# Nanobody Swaps at a Polyketide Cyclase Interface

The target was a polyketide cyclase from an Actinomycetota bacterium, possibly a single domain: MIHVSRTITVPMARDAAFAQVARFGRASEWDPGLVESRQETPGEPGLGTVFPIVAEFRGKRTPMTYEITEWEPTTRMVIEGTGEKAFARDEIIFRDAQGGGCEITYTAALGMKGALKLAEPFLKGTFNHMGDEAVAGLARWLGAGSPAA

The starting nanobody, numbered sequentially along its chain, was: DVQLVESGGGSVQAGGSLRLSCAASGKLSSGWIAGWFRQAPGKEREGVAAGLLGSGSTYYADSVKGRFTVSLDNAENTVYLQMNSLKPEDTALYYCAAVNVNGIVGWDNDDFPYWGQGTQVTVSS

Predicted starting complex, target first:
Amino acid sequence: MIHVSRTITVPMARDAAFAQVARFGRASEWDPGLVESRQETPGEPGLGTVFPIVAEFRGKRTPMTYEITEWEPTTRMVIEGTGEKAFARDEIIFRDAQGGGCEITYTAALGMKGALKLAEPFLKGTFNHMGDEAVAGLARWLGAGSPAA
Amino acid sequence: DVQLVESGGGSVQAGGSLRLSCAASGKLSSGWIAGWFRQAPGKEREGVAAGLLGSGSTYYADSVKGRFTVSLDNAENTVYLQMNSLKPEDTALYYCAAVNVNGIVGWDNDDFPYWGQGTQVTVSS
């Protein structure tokens, strides 16, 4: 398993940040590695909500199906993705920040399936970089990094 | 397209050595991962050792670390597995396999796209 864990602070109340991240059908708006995302399950996001997603890396598209598998509003969720060659587990933890915002800890675990597990150790640097870009995108989407406010 | 052909298998007593070769028909270059798998009777296929061409990075399963060495001969377009201090539990059918790093991200299945036919290694007590 390749683990990427990052903590960001955003200028939103914890419950608002949780609600925005739970709209994972909008992930392609903030994660530069995603070319498509949508919510398949009708209604407000919650346990069992399904999100078809397509990642792109160097022109190659990888479909993944994500599902919310653990749901603890407004402090924690787990979203697990699976595709033919890989799986992912995103644990997202929300805490009140000193000064009124929200601290988000995003921990992604990524694994290759079957024989591709032998290749996994050589992908650590690539996946760490993609994770950095995704979390930076999430911070911007949620309003973090506004230096002159 | 890449075709892979293994050779070098055989029978040896415990403590012995063997070198497996995997000749590639297509050019393996920077960005390719080439590696070795094995499957013993009644067991699942397991990854043994691999290398990333270009960087020289390698990986070894814990069960073979310190005993096996993977290497590449760029001039011969051949991947080797040097197996030393062989044990009866190393008895298996050994396969080489290859994938391009970009192909991993783009593939829609959980398998290496290129495999050899396998070569048998038998280690007697």

Every structure and binding effect described here was computed rather than measured.

## The end of CDR3

The first swap, N109D, was predicted to be damaging. Binder N109 had only grazed target E84, K85 and L116, and the variant could not be placed on the target with confidence. A new negative charge near target E84 may have been unwelcome. The starting nanobody remained the working design.

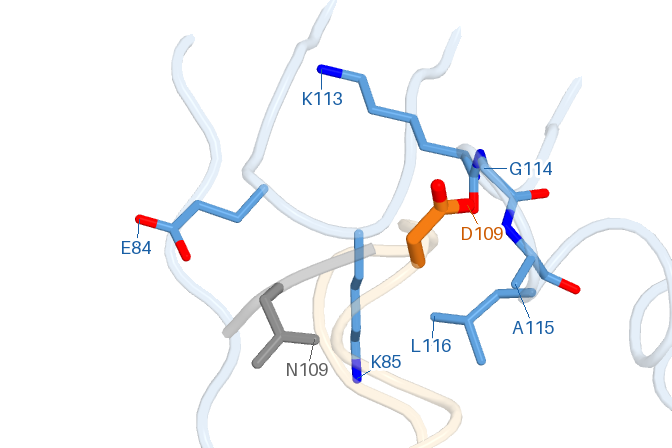
N109D is overlaid on the earlier pose near target E84, K85 and L116, with the old side chain gray, the new one orange and target residues blue. Only one of the repeated predictions is pictured each time, with dashes for its possible hydrogen bonds; the text counts only contacts that most of the models share.

Next door, D110G was predicted to be neutral and was not kept. Binder D110 had rested against target K113 and shared a backbone hydrogen bond with target A115, whereas glycine only brushed them. New contacts, from binder W107 to target T62 and binder D108 to target K60, may have offset the loss.

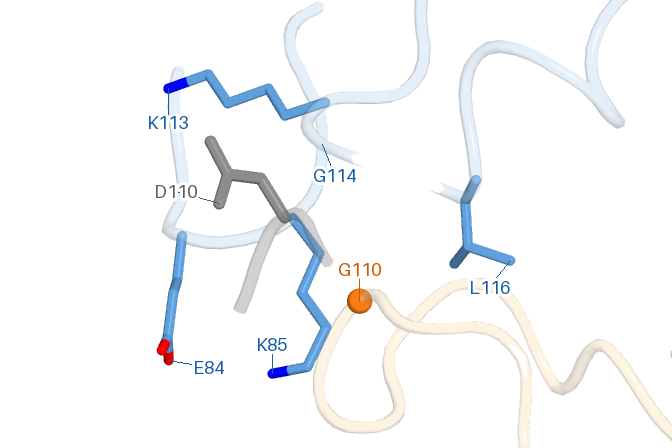
D110G is shown with target E84, K85, K113 and L116.

## The CDRs against the target's helical patch

The prediction for I33M/V105W was that it would be damaging. In CDR1, I33 had lain against target A119 and F122, while V105 in CDR3 met target F57. No reliable pose emerged. The larger side chains may have crowded the interface, but neither swap could be blamed alone.

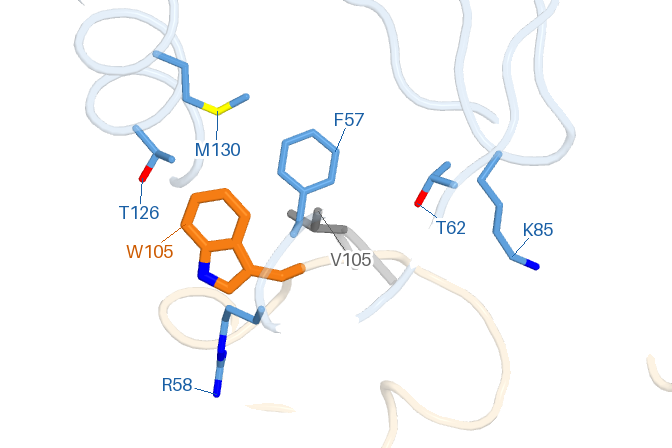
V105W is shown among target F57, R58, T62 and M130.

In CDR2, Y59G was also predicted to be damaging. The tyrosine had covered target L118, P121 and F122, and without it the binder's placement became uncertain. Glycine has no side chain to bury against this nonpolar surface, which probably explained the cost.

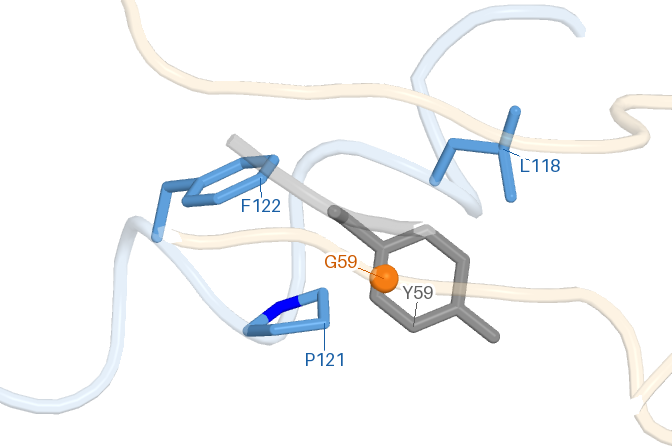
Y59G is shown facing target L118, P121 and F122.

F112V, in CDR3, came out as damaging in the prediction. The phenylalanine had spanned target A115, L116, L118 and A119, but valine held no lasting contact, and binder Y59 lost target L118. Fresh contacts, including binder V99 with target L116, apparently could not replace the ring.

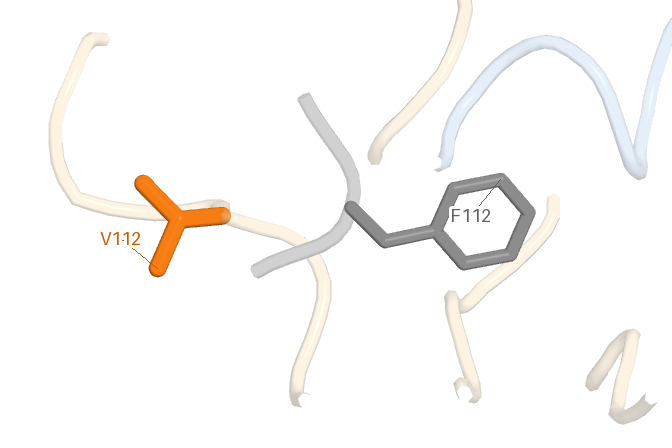
F112V is shown with the old binder overlaid on the new pose and no target residue near enough to draw.

F112I was likewise predicted to be damaging, and gave no dependable pose. Isoleucine and valine are both hydrophobic, so that property alone seemed insufficient here. Target A115 and its neighbors probably suited the reach and flat face of a ring better than a branched side chain.

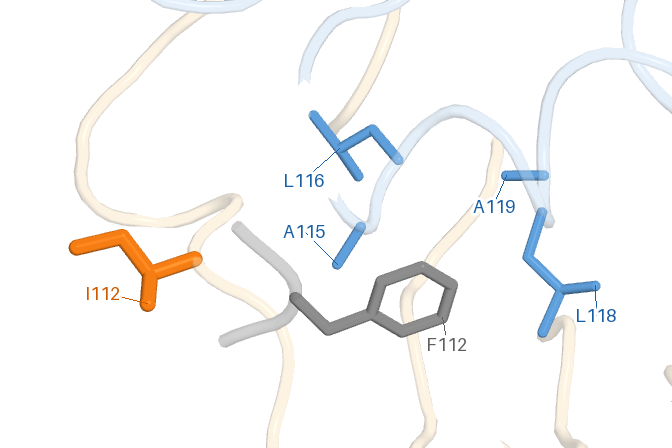
F112I is overlaid on the earlier pose beside target A115, L116, L118 and A119.

## CDR3 between target K85 and the helical patch

The paired step W107S/N109I was predicted to be advantageous and became the working design. Serine kept the backbone hydrogen bond to target K85, which evidently did not require tryptophan, and isoleucine remained as peripheral as asparagine. Elsewhere, binder V101, I104 and V105 gained packing against target L123, L116 and T126, respectively, while binder F112 lost target L118. The loop may have settled more snugly, though the two swaps' contributions were not separated here.

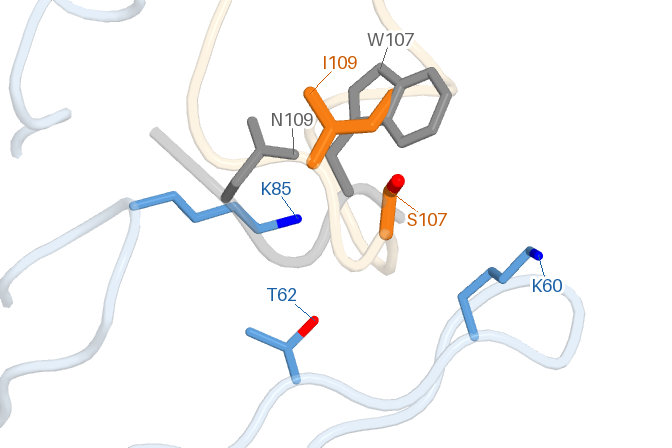
W107S/N109I is shown near target K60, T62 and K85, with the old binder overlaid on the new pose.

On this background, V101G/F112M was predicted to be severely damaging. Glycine gave up the valine's contact with target L123, and methionine left target A115, L116 and A119 to skim E84 and K85. Binder Y59 also lost target L118 and F122, and binder I104 lost its backbone hydrogen bond to target K85. Removing both nonpolar anchors probably loosened the wider interface.

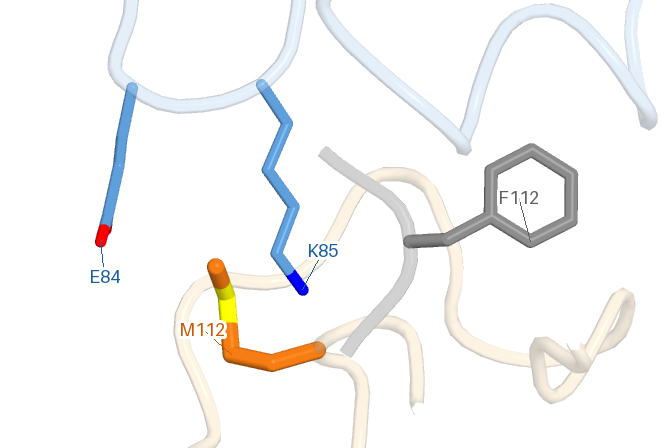
F112M is shown near target E84 and K85, with the old binder overlaid on the new pose.

A strongly damaging effect was also predicted for D110T/D111I. Binder D110 now lay against target K85, close to the like-charged E84, and binder D111 made only glancing contact with target A115 and L116. Removing that repulsion might have helped, yet the variant had no trustworthy pose. The contacts did not explain so large a loss.

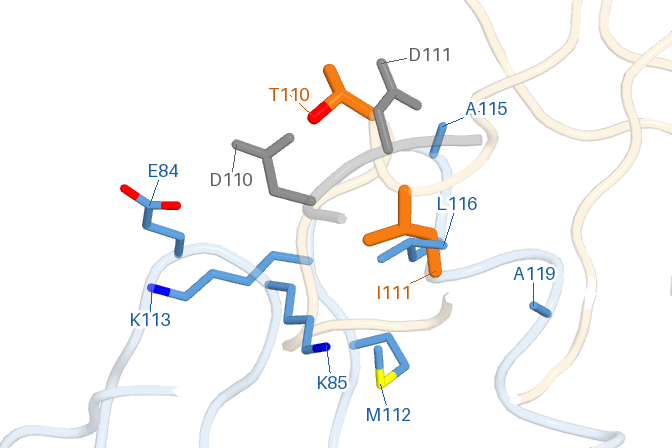
D110T/D111I is overlaid on the earlier pose near target E84, K85, A115 and L116.

S107R/D110E was predicted to be damaging. Arginine lost the serine's backbone hydrogen bond to target K85 and merely brushed target F57, while glutamate only skirted target K60, K85 and L116. Binder I104 lost its bond to target K85 too, suggesting that the longer side chains displaced the loop.

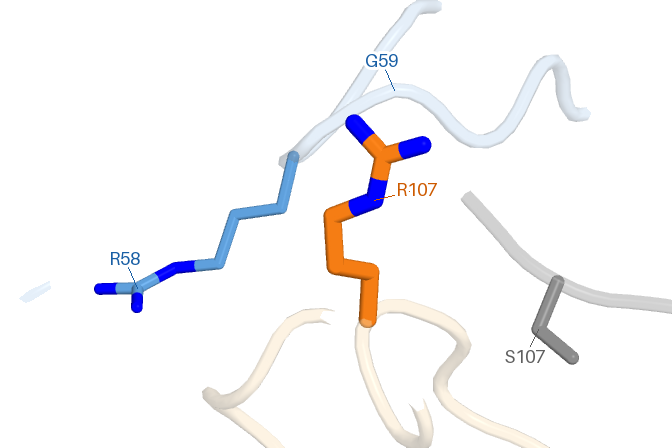
S107R is shown near target R58 and G59, with the old binder overlaid on the new pose.

For V101W/F112E, the predicted effect was again damaging. Tryptophan kept target L123 and added A119, but glutamate found no stable partner, plausibly because burying a charge against the nonpolar helix is costly. The binder shifted, and its I104 lost both the bond to target K85 and the packing against target L123.

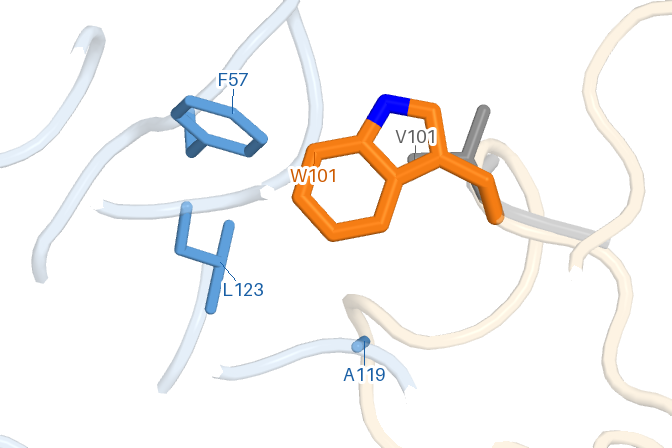
V101W is shown with target F57, A119 and L123, the old binder overlaid on the new pose.

## The middle of CDR3 and the target's strands

G106L/D110E was predicted to be damaging as well. Leucine settled against target T62, which glycine had only grazed, and binder N102 gained a hydrogen bond to target R58. However, glutamate lost the aspartate's contact with target K85, and binder V105 left target T126. Both steps containing D110E fared poorly, but it was never tested alone.

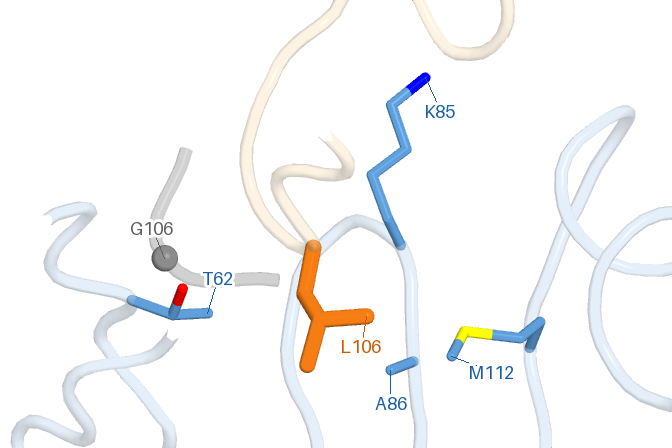
G106L is shown with target T62, K85, A86 and M112, the old binder overlaid on the new pose.

V105F/I109N was predicted to be advantageous and was carried forward, restoring the original N109. Binder V105 had touched target F57, T126, F127 and M130; phenylalanine kept F57 and F127 and reached T62 and M112. Binder V101 moved from target L123 to R58, which also formed a hydrogen bond with binder N102. Since position 109 stayed peripheral, a better fit of the ring in this largely nonpolar pocket was a plausible but unproven cause. The earlier pair containing V105W cautioned against assuming that any aromatic residue would serve.

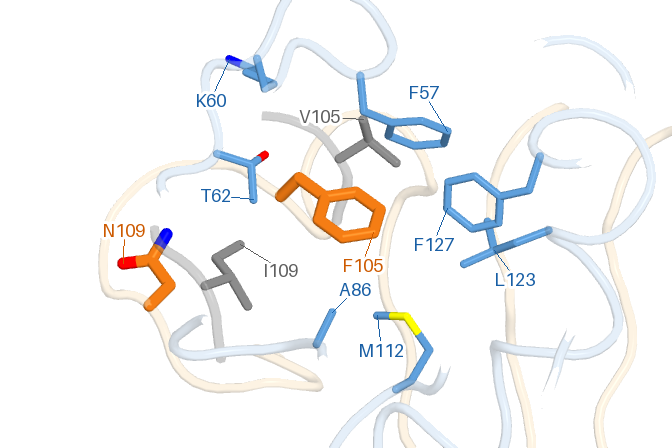
V105F/I109N is shown with target F57, T62, M112 and F127, the old binder overlaid on the new pose.

N102D was predicted to be tolerated, with no clear gain, and was left behind. The asparagine's hydrogen bond and packing with target R58 became a salt bridge. Trading one polar interaction for another may have gained little once the cost of stripping water from the charge was paid.

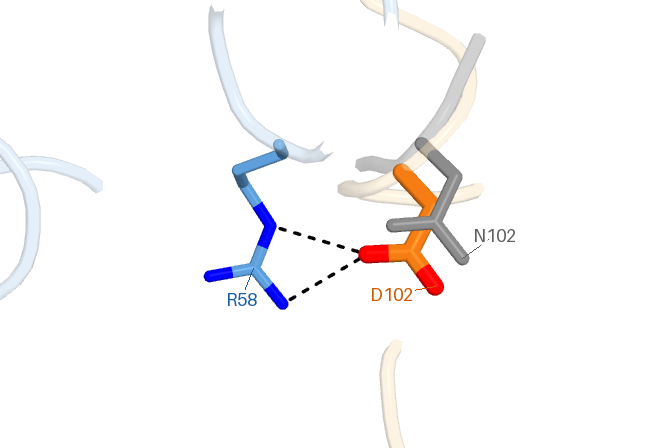
N102D is shown beside target R58.

One position along, G103D was predicted to be advantageous and joined the working design. Glycine had scarcely reached target K85, whereas aspartate formed a salt bridge with target K60. Binder N102 gained a backbone hydrogen bond to the same lysine, and binder F105 added packing against target K85 and A86. Unlike N102D, this swap gave a nearly idle position a partner, which may explain the difference.

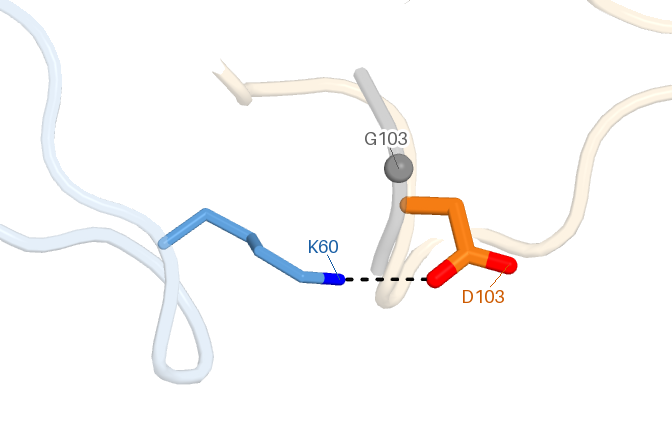
G103D is shown beside target K60.

## The helical patch and the neighboring lysines

Y59R was predicted to be damaging. Arginine still lay across target L118, P121 and F122, and even added hydrogen bonds to the backbone of target K117 and L118. Yet CDR3 lost contacts with target R58, K60 and K85, while gaining one with F127. The rigid tyrosine may have held the binder in an orientation that better served that loop.

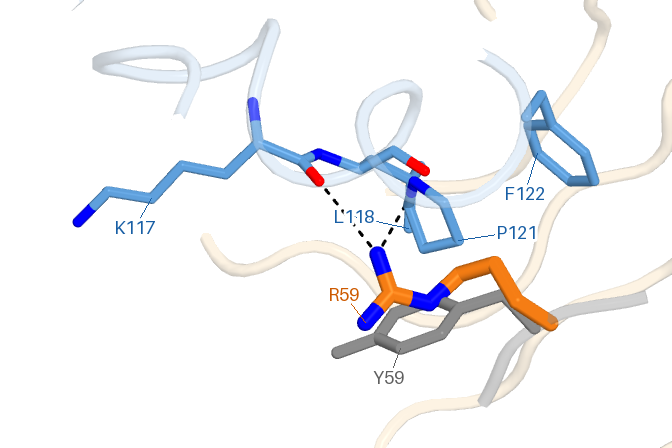
Y59R is shown with target K117, L118, P121 and F122.

The prediction for G106E/F112I was heavily damaging. Glutamate turned the glycine's faint contacts into a salt bridge with target K60 and a backbone hydrogen bond to target K85. Isoleucine, however, kept target L116 without A115. Binder Y59 lost target L118, and binder I104 exchanged target K85 and L116 for M112 and A119. F112I had been unfavorable alone, making it the likelier culprit, although G106E could have contributed.

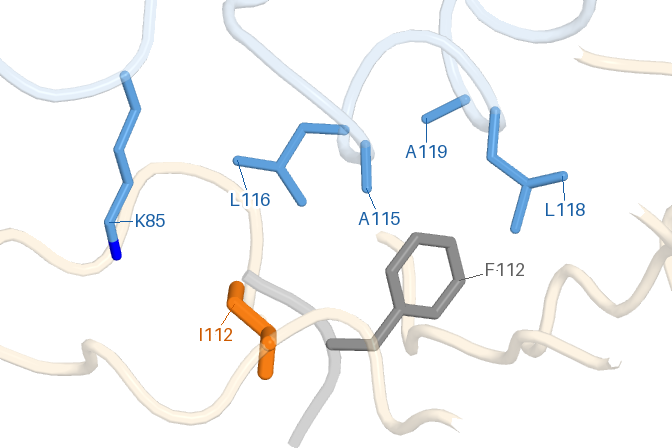
F112I is shown near target K85, A115, L116 and L118.

## The whole interface

The best design carried G103D/V105F/W107S, had a confidently modelled interface and was predicted to be far better than the start: DVQLVESGGGSVQAGGSLRLSCAASGKLSSGWIAGWFRQAPGKEREGVAAGLLGSGSTYYADSVKGRFTVSLDNAENTVYLQMNSLKPEDTALYYCAAVNVNDIFGSDNDDFPYWGQGTQVTVSS

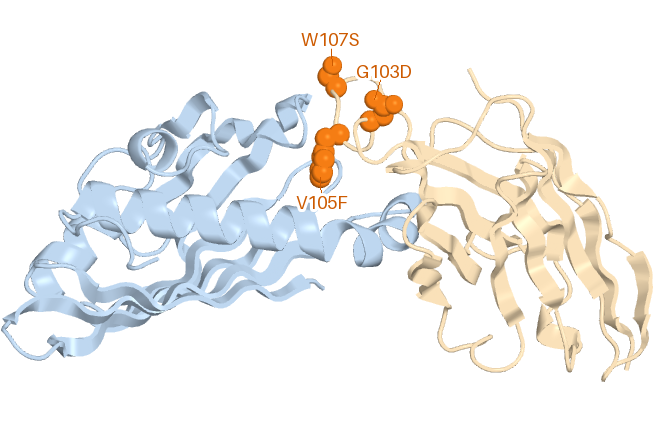
The final complex is shown with the target pale blue, the binder pale orange and the side chains changed by G103D/V105F/W107S as orange spheres.

The predictions favored a binder that covered the target's helical patch, from A115 to L123, with nonpolar surface. Binder I33, F37, A50, L52, S57, Y59, I104, F112 and W115 supplied that cover. Aromatic rings at 59 and 112 outperformed every replacement tried.

In CDR3, the preferred combination placed phenylalanine at 105 against target F57, T62 and M112, aspartate at 103 opposite target K60, and asparagine or aspartate at 102 beside target R58. It kept a small serine at 107, along with the backbone hydrogen bond from binder I104 to target K85, whose loss accompanied several damaging steps.

The predictions disfavored shrinking or charging binder positions 59 and 112, and placing an acid at 109. On the weaker evidence of paired swaps, they also discouraged replacing binder V101 or G106, lengthening D110, or removing D110 and D111 together. New polar contacts appeared worthwhile only when the existing packing and loop contacts survived.